Scientist: The target is a bAvd-like domain-containing protein from Bacteroidota: MAIYDNLPVFKETYDLLLQFIRLSNGLQRDFRYTIGERLRSVMMDLCIDIYRANADREKLTFIATAREKVVAIKIQIRVLHDTRQISTKQYAQLIDHIESISKQLASWNKYVKKQRTENELK

The starting design is an 85-residue minibinder: NEFSDYLDEILEGPDITKEQAEKALELQNKAREKATAAGDKQSLITIAANAQFLARRYSESKEGDPELVKEIRESKEAAKAAFLN

Folding the sequences together gives this model.
Amino acid sequence: MAIYDNLPVFKETYDLLLQFIRLSNGLQRDFRYTIGERLRSVMMDLCIDIYRANADREKLTFIATAREKVVAIKIQIRVLHDTRQISTKQYAQLIDHIESISKQLASWNKYVKKQRTENELK
Amino acid sequence: NEFSDYLDEILEGPDITKEQAEKALELQNKAREKATAAGDKQSLITIAANAQFLARRYSESKEGDPELVKEIRESKEAAKAAFLN
């Protein structure tokens, strides 16, 4: 798939989703079917937002909703760690991924805003 | 694929007709079934993303039908579920 190969933030988000799916199989049943299912769904929706941001001319809306999902994901991963459902090592690996994604989305947002402002001044 | 090609075609206009949305939904379902059978998880993501766009654009169109929008969104969720399965 061209987007997986050509957009690093999409590749990293997709890889995070796969990593979490594998990890979620080890969650206690109550967590697996509540916060685990919600996390899988929101991570997939994050992939969708990034796909749309890349494909659409009106990128800022999709980048904004993606950044909101990053915040929601961080909170829920923290809950899994605080409830001892994932190890500190697993927590660190997931947070490293999501922080990298967050930085890339922030840079993308800045770039798009700069381009829009320059076009409006013409 | 047929779904993405057709979607690109109908997006050239400002509004999506009900007939266009019905055909797009049929192609969406066909693409999802094909990707599921092939184990093509990356295609399932792109199908879901395109389905989300279809639902939004059709819901904003003059001929937008809430029942059909619901069907398109349900088919989108089916693509997500197929990915997670």

How does it sit on the target?

Colleague: It has no reliably predicted placement. Every structure and effect on binding here is computed, not measured.

Scientist: Do the binder changes p.Ile45Leu and p.Phe53Lys together compromise binding?

Colleague: No, they bring a large predicted improvement and give us a new incumbent. On binder helix 3, Leu45 rests against target Tyr14, Met44 and Cys47, while Lys53 lies along target Arg52 and forms a salt bridge with target Asp56. Both suit their surroundings, so neither takes sole credit.

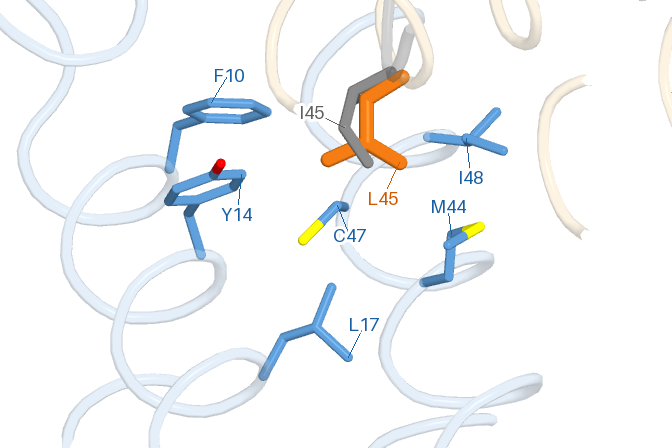
Binder p.Ile45Leu, old side chain gray and new orange, with target residues including Tyr14, Met44 and Cys47 in blue. Here and below, any dashes link polar atoms that lie close in one sampled model; only those that persist from model to model count as bonds in the text.

Scientist: Should I worry that p.Lys53Tyr might wreck binding?

Colleague: Yes, binding is predicted to worsen greatly. Tyrosine cannot supply the positive charge that pairs with target Asp56, which may be why the binder no longer docks reliably.

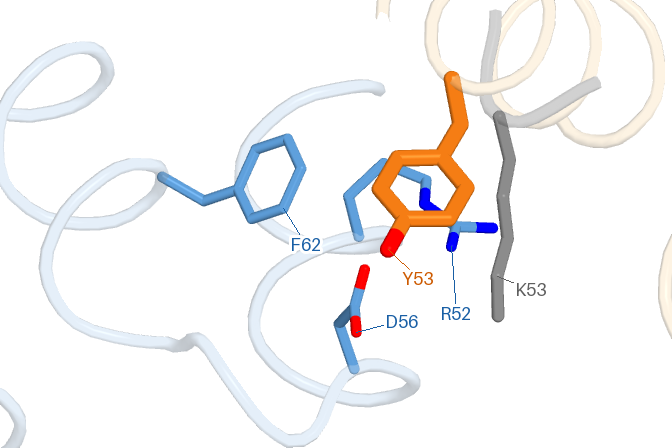
Binder p.Lys53Tyr with target Arg52, Asp56 and Phe62.

Scientist: Where does p.Gln52Met belong: stronger, weaker or unchanged?

Colleague: Much weaker, as modelled. Binder Gln52 hydrogen-bonds to target Arg52, whereas methionine only leans against it, and binder Lys53 loses its packing there too. The polar amide appears to matter.

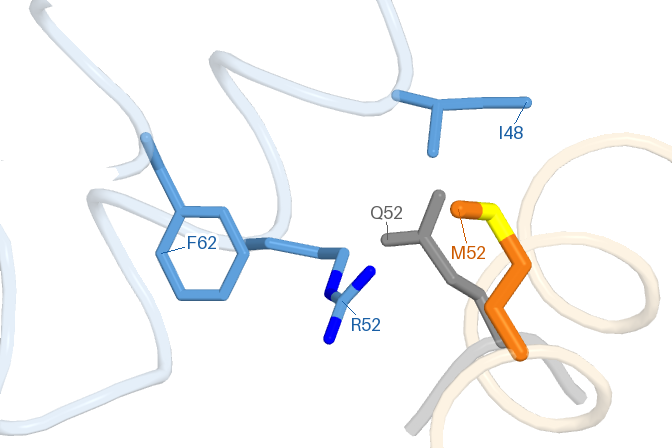
Binder p.Gln52Met with target Ile48, Arg52 and Phe62.

Scientist: How would you describe the impact of p.Leu45Tyr with p.Lys80Phe?

Colleague: Strongly negative in the prediction, with no dependable placement. Tyrosine may crowd the patch that binder Leu45 occupies. On binder helix 4, Lys80 touches target Met44 and Ile48 and pairs with target Asp45, a salt bridge phenylalanine cannot make. Either change could be responsible.

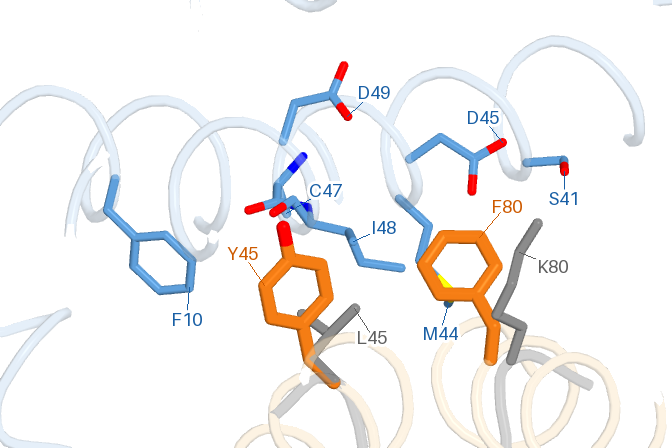
Binder p.Leu45Tyr and p.Lys80Phe, laid onto the earlier pose, with target Met44, Asp45, Cys47 and Ile48.

Scientist: Is the variant with p.Thr46Ser and p.Lys53Arg a poorer binder than the incumbent?

Colleague: Yes, it is predicted to be poorer. Binder Ser46 still touches target Tyr51, and binder Arg53 keeps the contacts with target Arg52 and Asp56. Binder Leu84 leaves target Arg40, but packing is gained elsewhere, so the contacts offer no clear explanation.

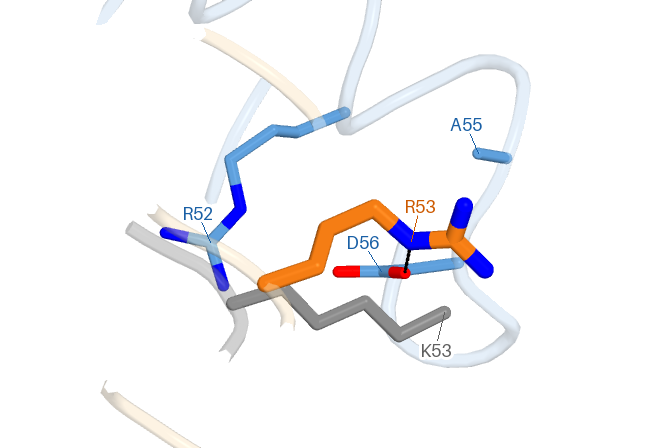
Binder p.Lys53Arg with target Arg52, Ala55 and Asp56.

Scientist: Do p.Gln42Tyr and p.Leu45Ile compromise binding?

Colleague: No, they are a predicted improvement, and both carry forward. Binder Gln42 touches target Met1 and Tyr14; tyrosine instead covers target Met1, Ile3, Tyr4 and Phe10 and hydrogen-bonds to the Ile3 backbone. Binder Ile45, the starting residue again, trades target Met44 for Phe10. Broader nonpolar packing may explain the pair's gain.

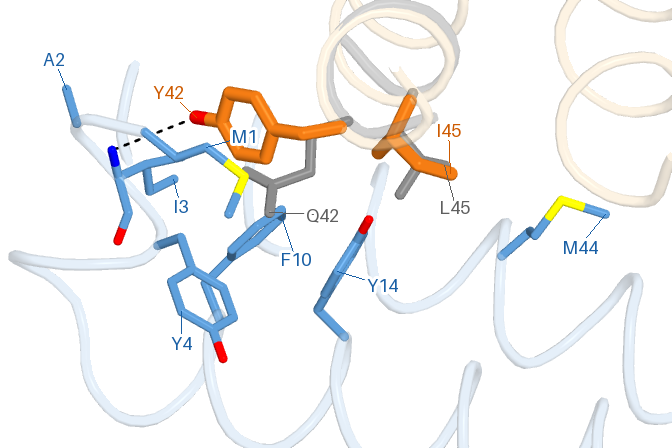
Binder p.Gln42Tyr and p.Leu45Ile with target Met1, Ile3, Tyr4, Phe10 and Tyr14.

Scientist: Should I worry about p.Arg56Glu?

Colleague: No, it is expected to enhance binding, and it joins the incumbent. Binder Arg56, on helix 3, has no steady partner, while glutamate forms a salt bridge with target Arg52. The charge reversal plausibly makes an idle position useful.

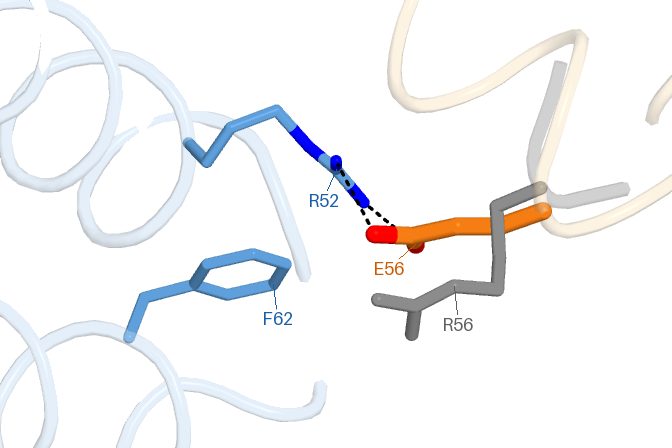
Binder p.Arg56Glu with target Arg52 and Phe62.

Scientist: Sort p.Lys53His: stronger, weaker or unchanged?

Colleague: Weaker, by prediction. Histidine still touches target Arg52 but loses the salt bridge to target Asp56, probably because it is shorter and mostly uncharged.

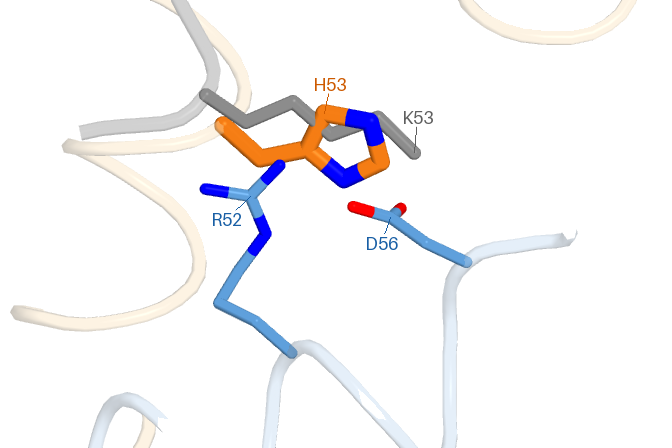
Binder p.Lys53His with target Arg52 and Asp56.

Scientist: What is the impact of p.Leu44Asn with p.Gln52Leu?

Colleague: Very negative, as computed. Binder position 44 goes from no steady contact to grazing target Met44. Binder Leu52 merely brushes target Ile48 and Arg52, without glutamine's hydrogen bond. That loss echoes the methionine trial, though these two changes are not separated.

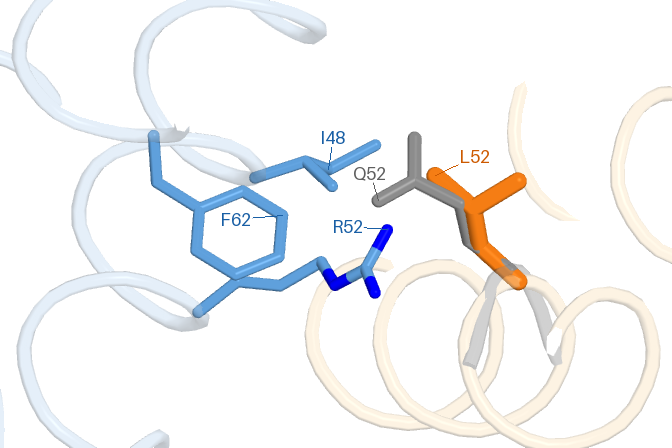
Binder p.Gln52Leu with target Ile48, Arg52 and Phe62.

Scientist: Does p.Lys41Trp make a poorer binder?

Colleague: No, a roughly equivalent one in the prediction, so the incumbent stays. Lysine skims target Tyr14, while tryptophan rests on target Leu18. Binder Phe83 and Leu84 meanwhile lose target Tyr14 and Ile21 respectively, perhaps cancelling the gain.

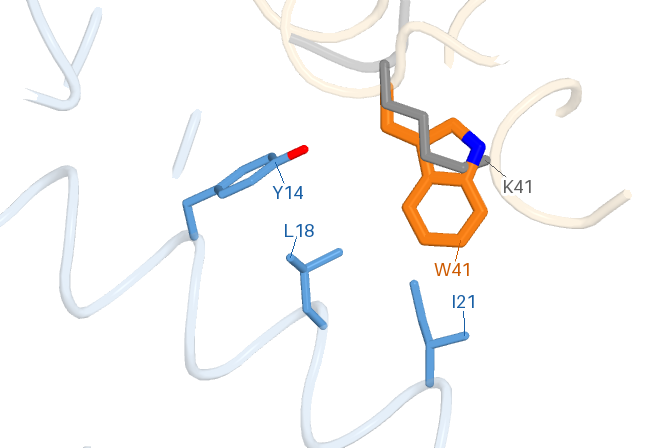
Binder p.Lys41Trp with target Tyr14, Leu18 and Ile21.

Scientist: Does p.Ile45Arg compromise binding?

Colleague: Yes, severely, as modelled, leaving no trustworthy docking. In the incumbent, Ile45 nestles among target Phe10, Met44 and Cys47. Burying a long, charged side chain in that nonpolar patch is probably costly.

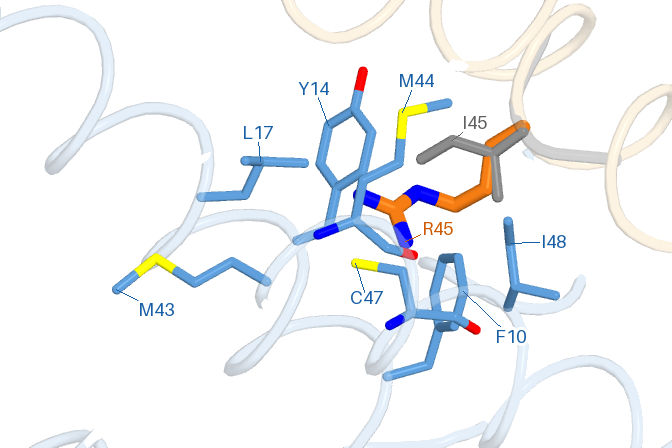
Binder p.Ile45Arg, laid onto the earlier pose, with target Phe10, Met44 and Cys47.

Scientist: Should I worry about p.Leu44Ser with p.Lys80Arg?

Colleague: Yes, binding is predicted to worsen. Binder Ser44 only grazes target Met44. Binder Arg80 keeps lysine's hydrogen bond to target Ser41 and salt bridge to target Asp45, but loses target Ile48. Binder Ala48, Phe83 and Leu84 also shed nonpolar contacts, which may outweigh the gains elsewhere.

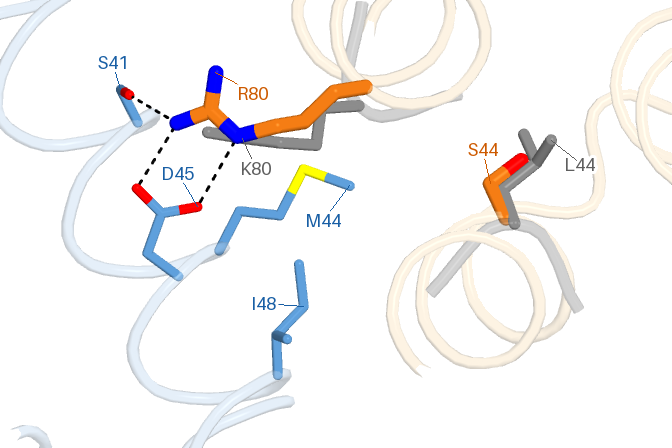
Binder p.Leu44Ser and p.Lys80Arg with target Ser41, Met44, Asp45 and Ile48.

Scientist: Is p.Tyr42Leu stronger, weaker or unchanged?

Colleague: Stronger, by prediction, and it becomes the incumbent. Leucine gives up tyrosine's contacts with target Ile3, keeps target Met1 and Phe10, and adds target Tyr4 and Tyr14. Its backbone also hydrogen-bonds to that Tyr14. The smaller side chain may settle better among these aromatic rings.

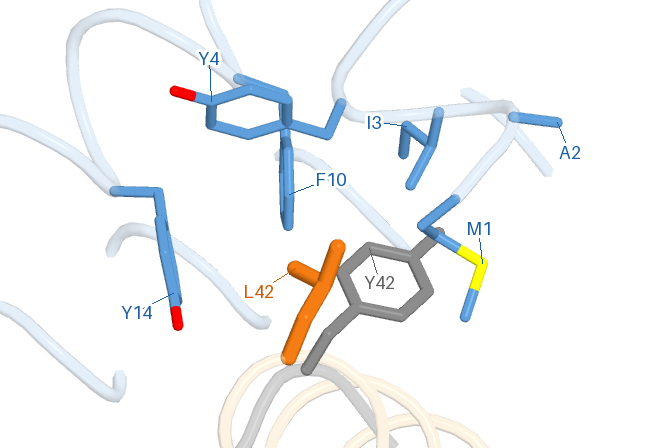
Binder p.Tyr42Leu with target Met1, Ile3, Tyr4, Phe10 and Tyr14.

Scientist: How would you describe the impact of p.Gln52Val with p.Phe83Tyr?

Colleague: Strongly negative, as modelled. Binder Val52 touches target Ile48 but cannot hydrogen-bond to target Arg52, which also loses its bridge to binder Glu56, though it gains a hydrogen bond from binder Asn50. Binder Tyr83 adds a hydrogen bond to target Tyr14 but leaves target Leu18, and binder Glu77 approaches the like-charged target Asp45. Losing glutamine is again a plausible contributor.

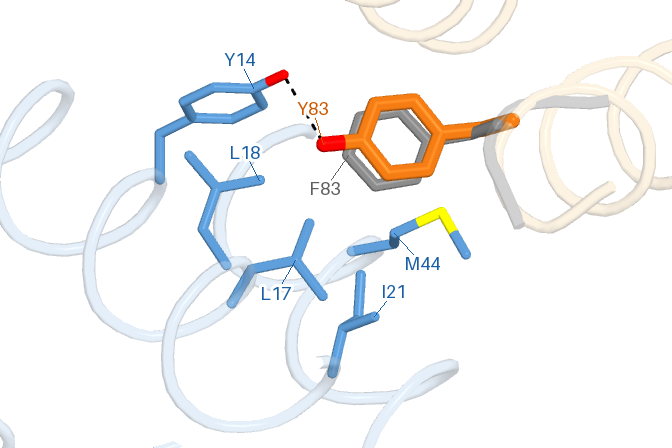
Binder p.Phe83Tyr with target Tyr14, Leu17, Leu18, Ile21 and Met44.

Scientist: Is the p.Ala49Met variant a poorer binder?

Colleague: Yes, far poorer in the prediction, and its placement becomes uncertain. Binder Ala49 sits against target Ile48 and Tyr51, where there seems to be little room beyond a methyl group.

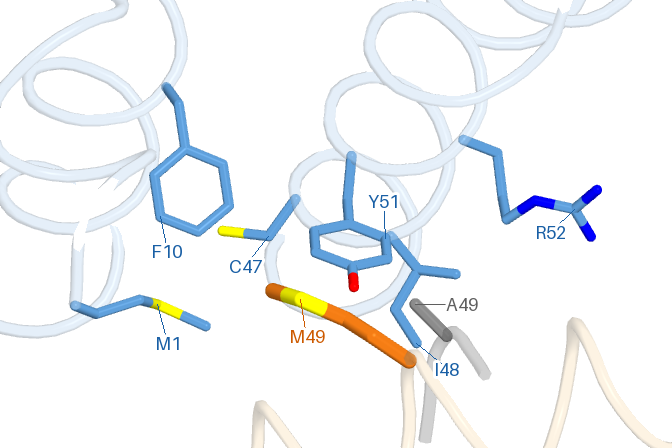
Binder p.Ala49Met with target Cys47, Ile48, Tyr51 and Arg52.

Scientist: Do p.Ala49Leu and p.Glu56Tyr compromise binding?

Colleague: Yes, predicted binding falls sharply, with no convincing arrangement. Leucine adds bulk where alanine meets target Ile48 and Tyr51, and tyrosine removes the charge that pairs with target Arg52. Crowding would fit the previous trial, but both changes may hurt.

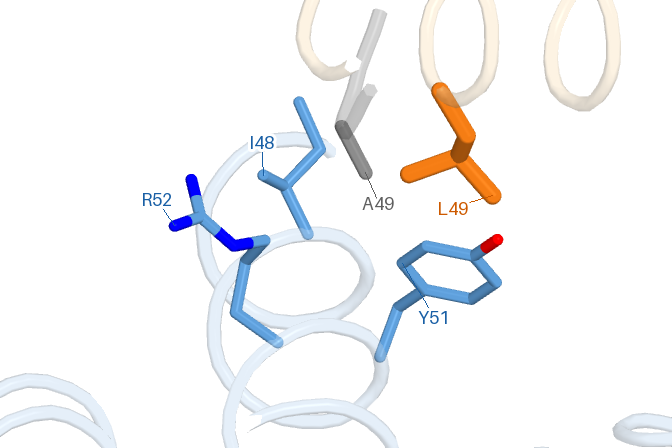
Binder p.Ala49Leu with target Ile48, Tyr51 and Arg52.

Scientist: Should I worry about p.Lys53Glu with p.Leu84Ile?

Colleague: Yes, binding is expected to worsen. Binder Glu53 puts a negative charge beside target Asp56, replacing a salt bridge with likely repulsion. On binder helix 4, Ile84 keeps target Arg40 and Met44 but loses target Ile21.

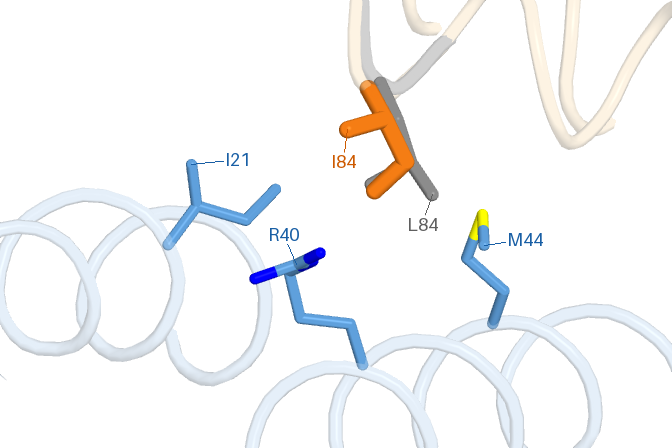
Binder p.Leu84Ile with target Ile21, Arg40 and Met44.

Scientist: And p.Lys53Glu alone: stronger, weaker or unchanged?

Colleague: Much weaker, as computed. Glutamate again faces target Asp56, while binder Gln52 loses its hydrogen bond to target Arg52 and binder Phe83 leaves target Leu18. The reversal is damaging by itself. Binder Ile84 may soften the loss in the paired trial, though its contacts do not show how.

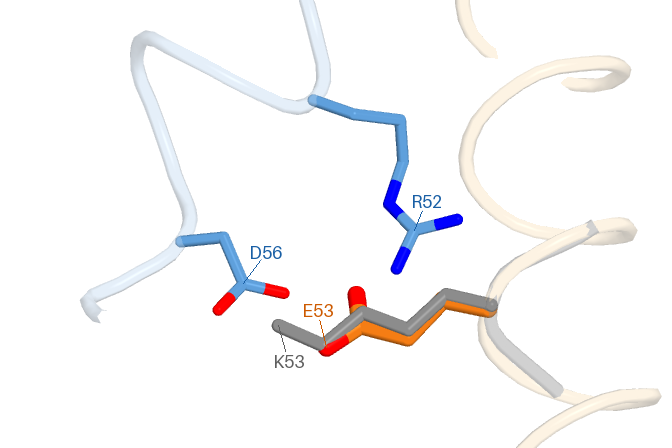
Binder p.Lys53Glu with target Arg52 and Asp56.

Scientist: What is the impact of p.Lys80Phe alone?

Colleague: Very negative, by prediction. The ring contacts target Leu17, Met44, Cys47 and Ile48, but the bridge to target Asp45 disappears and the binder shifts. Despite new contacts around target Tyr51, binder Leu42 loses its packing with target Tyr4 and Phe10 and its hydrogen bond to target Tyr14. Lysine may help hold the interface in register.

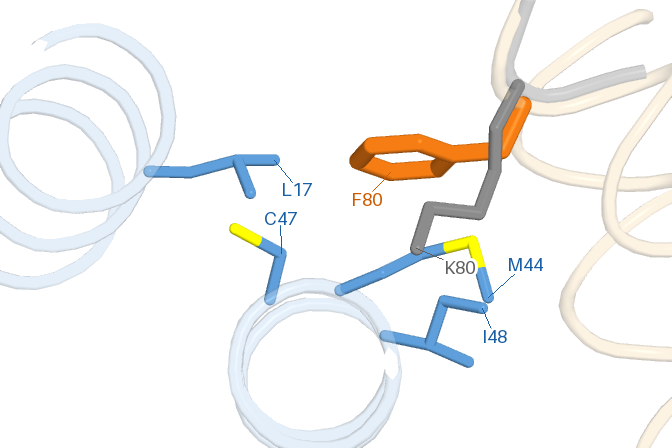
Binder p.Lys80Phe, with the old binder laid onto the new pose, beside target Leu17, Met44, Cys47 and Ile48.

Scientist: Which design ranks best overall?

Colleague: The incumbent, which carries p.Gln42Leu, p.Phe53Lys and p.Arg56Glu relative to the start: NEFSDYLDEILEGPDITKEQAEKALELQNKAREKATAAGDKLSLITIAANAQKLAERYSESKEGDPELVKEIRESKEAAKAAFLN

It is predicted to bind far better than the start, with a confidently modelled interface.

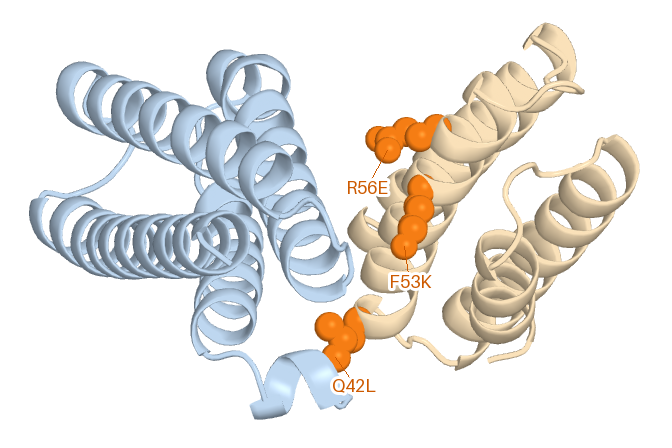
The whole final complex, target pale blue and binder pale orange, with side chains that differ from the start as orange spheres.

Scientist: What does this target want from a binder?

Colleague: The predictions favor nonpolar packing from binder helices 3 and 4, bordered by matched charges. On the binder, that means leucine at 42 against the target's aromatic cluster, isoleucine or leucine at 45, and a small alanine at 49 against target Ile48 and Tyr51. Binder Phe83 and Leu84 cover the patch around target Ile21 and Met44.

For polar contacts, they favor binder Gln52 and Glu56 facing target Arg52, binder Lys53 facing target Asp56, and binder Lys80 facing target Asp45. Neither variant with arginine in place of one of those lysines matches its incumbent, though each carries another change.

They disfavor binders with arginine at 45, bulk at 49, a nonpolar residue at 52, an acidic or aromatic residue at 53, or phenylalanine at 80.